Q: The target is a HAD hydrolase-like protein from Bacillales: MLQALIFDMDGTLFQTDKILELSLDDTFDHLRSLQLWDTVTPIDKYREIMGVPLPKVWEALLPDHSIEIREQTDAYFLDRIIENIKSGKGSLYPNVKEIFTYIKENNCSIYIASNGLKEYLRAIVTYYALDKWVIE

The starting binder is a nanobody, numbered sequentially along its chain: QVKLQQSGGGLVQPGGSLRLSCAASESISGFYYKGWYRQAPGNQRELVATIYKNGDIEYADSVKGRFTISRDNAKNTVYLQMNNLEPGDTAVYYCNLALLNLRLEEIPYWGQGTQVTVSS

Modelled complex:
């Protein structure tokens, strides 16, 4: 008998790519407003480097900017991700809540695992009210 | 590839002090977590202390008030000052630094470990 199921948040329950691309565009809008960027958001380049550590991402996207600007950009990006989730601009995959209801009706516990930031995970859990099914 | 070299540690009597160091081969300013874990024989590795990128610091309850974590970005080094050591602090101590990738997934790097033994 199954007693507990562990789900991965990113790419399984939550549509992570959508929120990341939105937040990247927000970040480059901010850079444009500061006269630190003057073209479109480099979405195609971003998509090529999804597994790369963030400092290397900013080195690749902002090679002619100072380390200080790249660090500020990183902080802004992470903050925009949290804010966009809290504003409801993300999405769960279809039928997640129905699946959770079925699992709970069968006396199984639900856990969410993520390699990501705790604040990011909490923002998703809170916005979509997943806490009534999920233990941790 | 980031390399972490630990130093410090050793044998100390109860009430004594030790300072652990963890030197990185690259800048540590971009790391989202900079910290120390420990593992006593037969136990799981547990968090001791960490500095987050925003400067916030977290300590395990068992070391709060006795241990102090700090960093020197110019030397790419993280420190753990351990005061008023107790036999229960005996463990292998590991430094752990982590980056994030673009999907906000942790990329952890671990030091080699250093033994701390508190014995009378």
């Amino acid at each position: 008998m199954l007693q507990a199921l562990i789900f991965d948040m990113d790419g399984t329950l939550f549509q992570t790519d959508k929120i990341l691309e939105l937040s990247l565009d927000d970040t480059f809008d901010h850079l444009r407003s500061l006269q630190l960027w003057d073209t479109v958001t480099p979405i195609d380049k971003y998509r090529e480097i999804m597994g790369v550590p963030l400092p290397k991402v900013w080195e690749a996207l902002l090679p002619d900017h100072s380390i200080e600007i790249r660090e500020q950009t990183d902080a802004y990006f992470l903050d925009r991700i949290i804010e966009n989730i809290k504003s409801g601009k993300g999405s769960l995959y279809p039928n997640v809540k129905e699946i959770f209801t079925y699992i709970k009706e069968n006396n199984c516990s639900i856990y969410i695992a993520s390699n990501g930031l705790k604040e990011y995970l909490r923002a998703i859990v809170t916005y979509y009210a997943l806490d009534k099914w999920v233990i941790e | 590839q980031v390399k972490l070299q630990q130093s410090g540690g050793g044998l100390v009597q109860p009430g004594g002090s030790l300072r652990l160091s963890c030197a990185a081969s690259e800048s540590i300013s971009g790391f989202y977590y900079k910290g120390w874990y420990r593992q006593a024989p037969g136990n799981q590795r547990e968090l001791v202390a960490t500095i987050y990128k925003n400067g916030d610091i977290e300590y395990a309850d068992s070391v709060k008030g006795r241990f102090t974590i700090s960093r020197d970005n110019a030397k790419n080094t993280v420190y753990l000052q351990m005061n008023n050591l107790e036999p229960g602090d005996t463990a292998v101590y590991y430094c752990n630094l982590a980056l994030l990738n673009l999907r906000l997934e942790e990329i952890p790097y671990w030091g080699q470990g250093t033994q701390v033994t508190v014995s009378s």

A: Every structure described here, and every gain, loss or tie, comes from computation rather than measurement.

Q: The binder's L102, in CDR3, lies against target Y46, I49, M50, L54, V57 and F77. Is it true that L102→S is predicted to bind more poorly than the starting design?

A: No, it is predicted to bind more strongly, and becomes the baseline. Serine gives up several hydrophobic contacts but keeps target Y46 and M50. Its backbone hydrogen-bonds to Y46 and the V52 backbone, and its hydroxyl to the G51 backbone. A small polar residue probably lets the two loops meet closely.

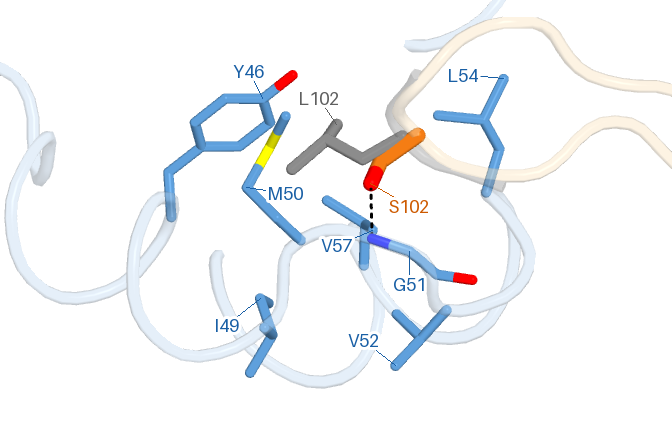
L102→S near target Y46, M50, G51 and V52, with the old side chain gray, the new one orange and target residues blue. Here and below, any dashes link polar atoms that lie close in one sampled model; the discussion ignores those that don't recur across predictions.

Q: The binder's L104, in CDR3, touches target L20, I81 and Y120 and shares a backbone hydrogen bond with L117. Does L104→N render the modelled binder less effective?

A: Yes, less effective. The mutant has no reliably predicted placement, so its contacts are unknown. A polar amide is probably a poor match for these largely hydrophobic neighbours.

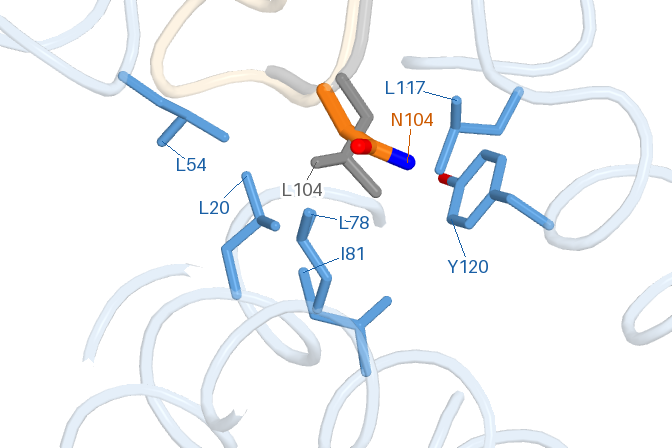
L104→N with target L20, I81, L117 and Y120.

Q: The binder's E106, in CDR3, makes a backbone hydrogen bond with target N115. Compared with the baseline, does E106→H improve predicted binding?

A: No, it is on a par, so glutamate stays. Histidine keeps that bond, adds others to N115 and rests against N115 and G116. The extra contacts bring no evident benefit.

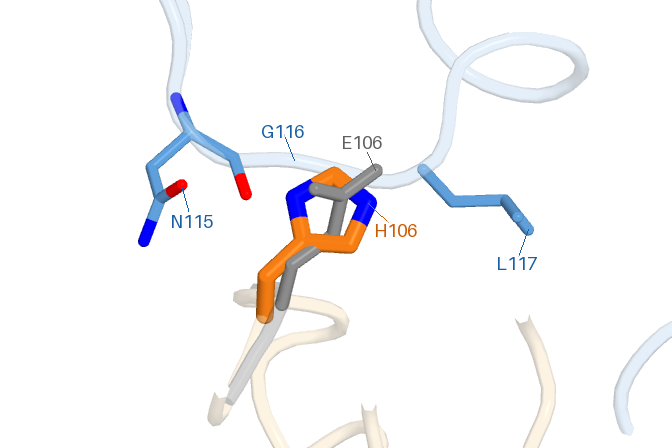
E106→H beside target N115 and G116.

Q: In CDR1, the binder's G30 only grazes target P55. Quick check on G30→F: predicted gain, loss or wash?

A: Gain, and this mutant is the new baseline. The ring meets target P55, I67, R70, E71 and D74, while binder K53 picks up target L78. Phenylalanine likely covers surface that glycine left bare, including the nonpolar stretches of charged side chains.

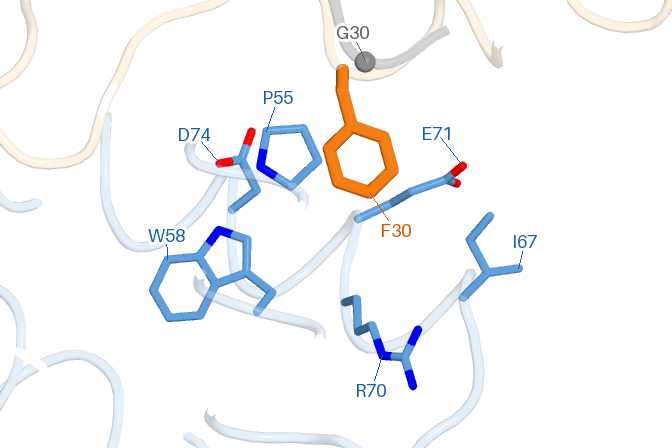
G30→F with target P55, I67, R70, E71 and D74.

Q: In the baseline, the binder's Y32, in CDR1, touches target L117 and hydrogen-bonds to E119. Does Y32→I confer improved recognition in the model?

A: Yes, predicted recognition improves greatly, and the replacement is carried forward. Isoleucine loses the hydrogen bond but sits against target G116 and L117. Elsewhere, binder S27 bonds to target E71 and binder Y52 reaches target K118, although binder L100 and E106 each lose a contact. A compact hydrophobic side chain may let the binder settle better against this loop.

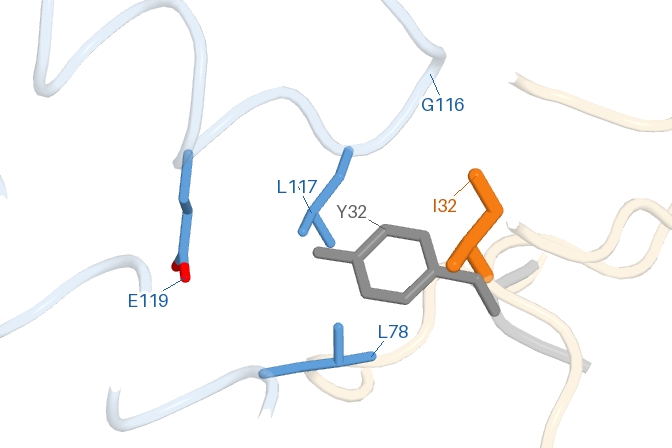
Y32→I near target G116, L117 and E119.

Q: The binder's L99, in CDR3, rests on target P55. Could L99→Y give a tighter predicted hold?

A: No, a looser one, so leucine remains. Tyrosine still touches P55, but binder F30 loses target I67, and binder N54 loses a hydrogen bond to target E119. The larger ring may nudge the binder out of position.

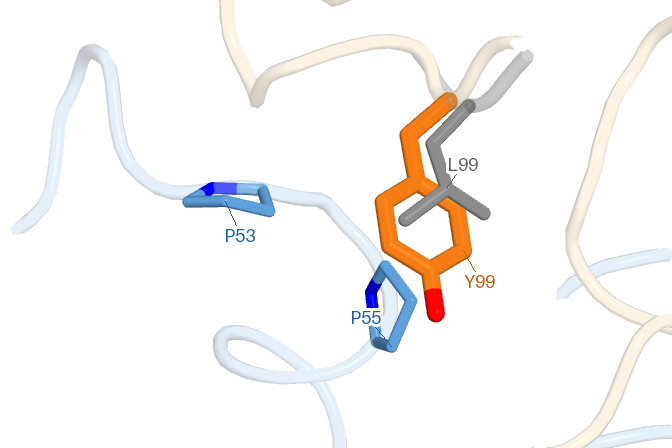
L99→Y beside target P53 and P55.

Q: The binder's I32 lies against target G116 and L117. Is I32→R expected to bind more poorly than the baseline?

A: Yes, far more poorly. Arginine merely brushes L117, and the contacts of binder S27 and Y52 disappear. New ones, including a salt bridge from binder R103 to target D17, do not compensate. As with tyrosine, a larger, more polar side chain seems to suit this spot less well than isoleucine.

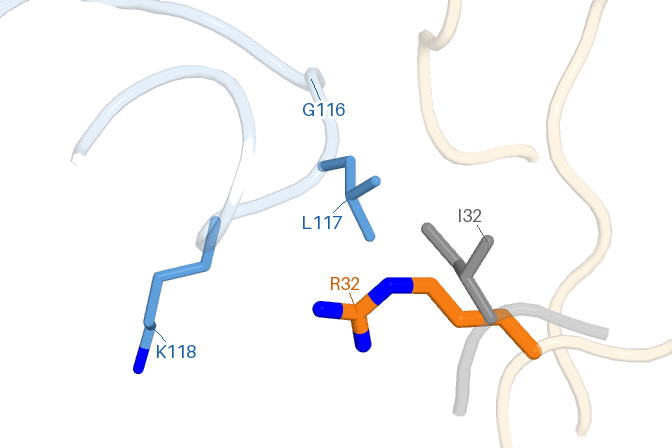
I32→R near target G116, L117 and K118.

Q: The binder's L104 now touches target T16, L20, I81 and Y120, and its backbone bonds to N115. Does L104→I make predicted binding less effective?

A: Yes, less effective. Isoleucine keeps only L20 and I81, and contacts shift elsewhere too. Since asparagine also fell short, the site probably needs both leucine's hydrophobicity and its shape, which branches farther from the backbone.

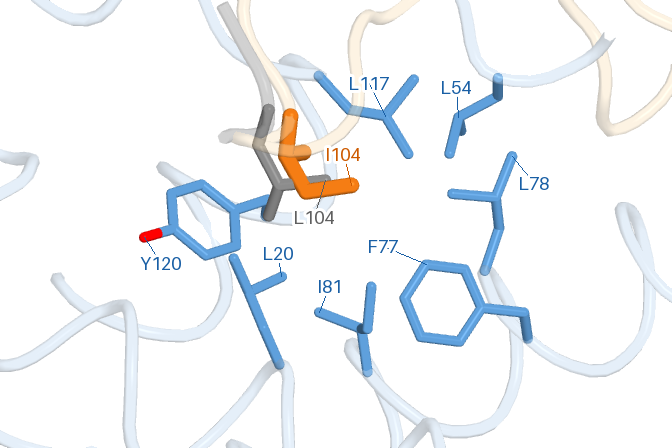
L104→I with target L20, I81 and Y120.

Q: The binder's F30 covers target P55, I67, R70, E71 and D74. Does F30→Y improve on the baseline's predicted binding?

A: No, the two are about level, and phenylalanine stays. Tyrosine retains P55, E71 and D74 but loses I67 and R70. The aromatic ring seems to be what matters, with no net benefit from the hydroxyl.

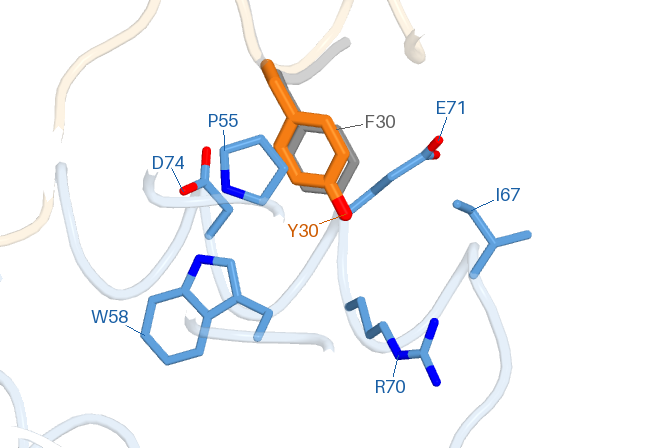
F30→Y with target P55, I67, R70, E71 and D74.

Q: The binder's Y33, in CDR1, touches target G116. Is Y33→R a predicted gain, loss or wash?

A: A wash, and it is not adopted. Arginine finds no lasting contact, and the bond from binder N54 to target E119 goes. Neither lost interaction appears essential.

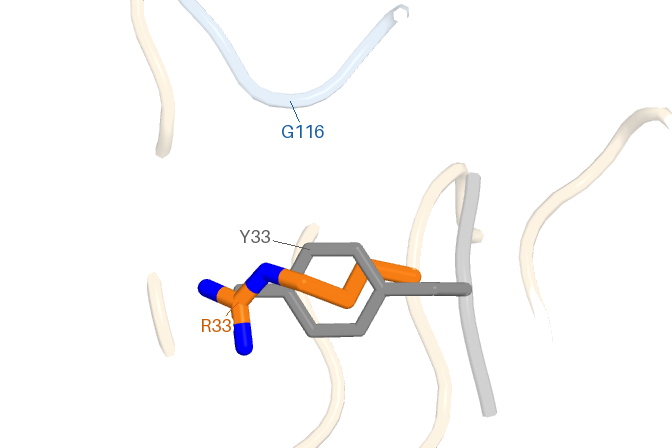
Y33→R beside target G116.

Q: The binder's E26, in CDR1, touches target P55 and lies near the similarly charged E59. Does E26→D improve modelled recognition?

A: No, it is essentially unaffected, so the baseline stands. The shorter aspartate has no persistent contact with the target. Losing the P55 contact may offset the relief from repulsion, or both may be minor.

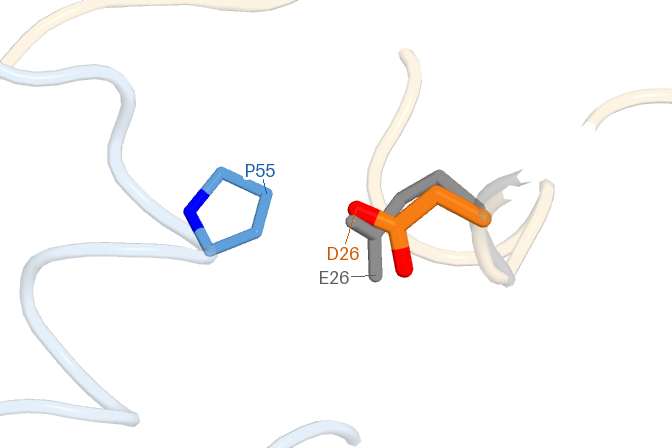
E26→D near target P55.

Q: The binder's S102 touches target Y46 and hydrogen-bonds to it and to the backbone of I49, G51 and V52. Could S102→N tighten the predicted hold?

A: No, the hold is much looser, and serine stays. The binder adopts a different pose, with asparagine making no stable target contact. Polarity alone is evidently not enough: serine's size and hydroxyl probably fit this backbone network as neither asparagine nor leucine does.

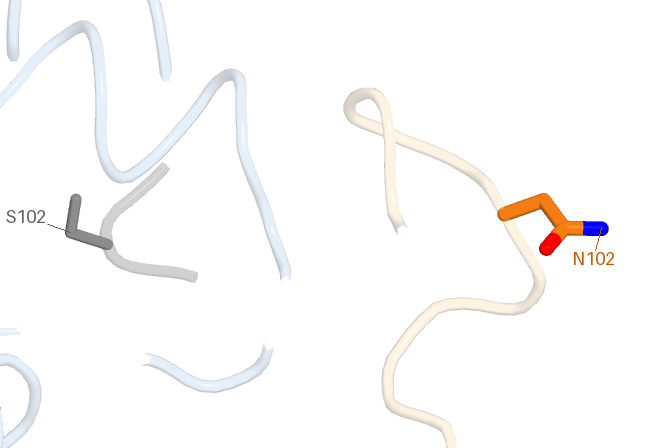
S102→N, with the old binder laid onto the new pose and no target residue close enough to draw.

Q: The binder's K53, in CDR2, forms a salt bridge with target D74 and touches L78. Is it true that K53→Y weakens predicted binding?

A: No, binding is comparable, and lysine is retained. Tyrosine trades the bridge for contact with target L117 while keeping L78, and binder E26 gains a salt bridge with target K56. The new interactions may balance the lost ones.

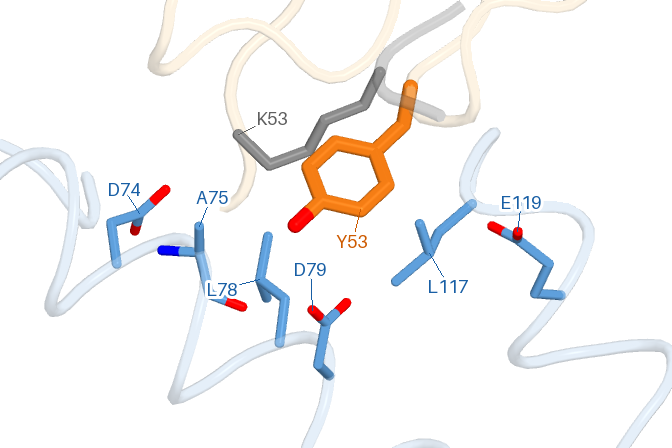
K53→Y with target D74, L78 and L117.

Q: The binder's R103, in CDR3, lies against target M50. Does R103→S leave the binder less effective in the model?

A: No, about equally effective, and the baseline is unchanged. Serine only skims target T16, L20, M50 and G51. Arginine's length and charge therefore seem to contribute little.

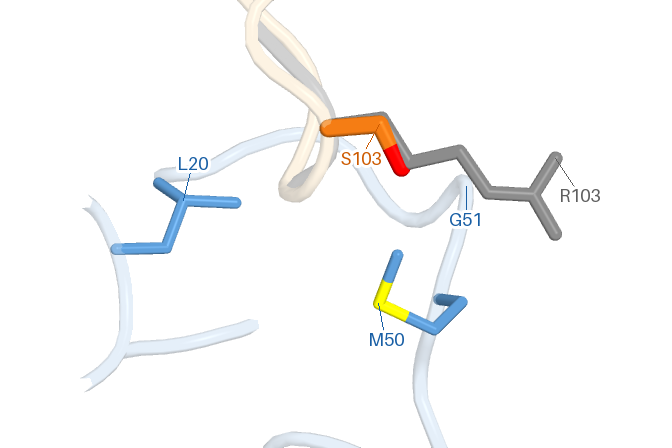
R103→S near target L20, M50 and G51.

Q: The binder's E106 now touches target N115 and hydrogen-bonds to the G116 backbone. Compared with the baseline, does E106→Q improve predicted binding?

A: No, it declines. Glutamine keeps both interactions and adds a backbone bond with N115, but binder I32, Y52 and N54 lose contacts with target G116, K118 and E119, respectively. Histidine was tolerated on an earlier baseline, so lost charge is not a clear explanation, and the local contacts do not account for the drop.

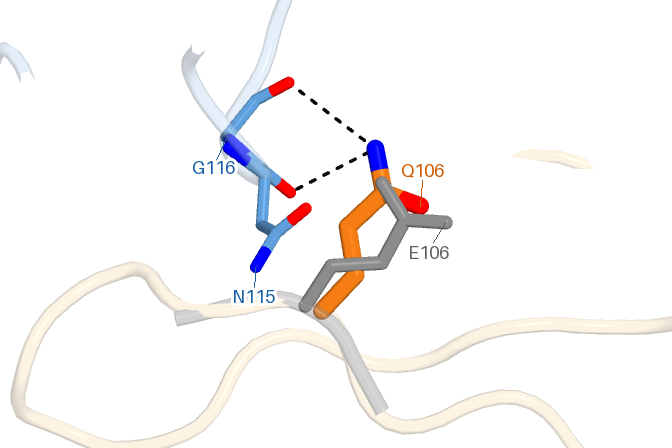
E106→Q beside target N115 and G116.

Q: Which design comes out best overall?

A: The one combining L102→S, G30→F and Y32→I. It is predicted to bind far better than the starting design, with a confidently modelled interface.

Its sequence is: QVKLQQSGGGLVQPGGSLRLSCAASESISFFIYKGWYRQAPGNQRELVATIYKNGDIEYADSVKGRFTISRDNAKNTVYLQMNNLEPGDTAVYYCNLALLNSRLEEIPYWGQGTQVTVSS

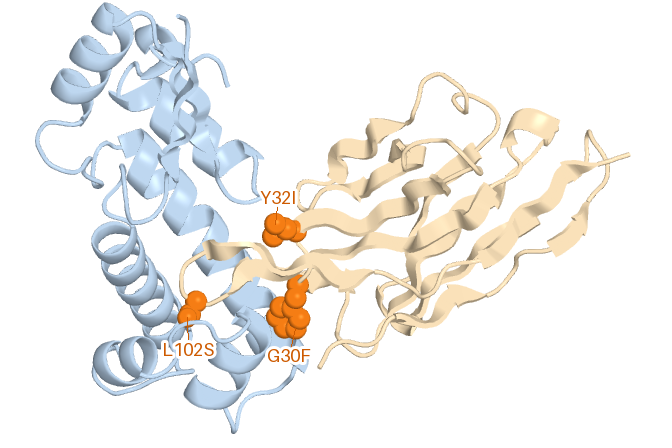
The whole final complex, with the target pale blue, the binder pale orange and the side chains that differ from the start as orange spheres.

Q: What does this target want from a binder?

A: The predictions favor serine at binder position 102, bonding to the backbone of the target's I49 to V52 loop, and leucine at 104, among target L20, I81 and Y120. In CDR1, they favor an aromatic ring at 30, over target P55, E71 and D74, and compact, hydrophobic isoleucine at 32, against target G116 and L117. Binder positions 26, 33, 53 and 103 each tolerate the one replacement tried.

The predictions argue most strongly against arginine at 32 and asparagine at 102, and also against tyrosine at 99, asparagine or isoleucine at 104, and glutamine at 106. Overall, they favor side chains that match the local shape over simply adding hydrogen bonds or salt bridges.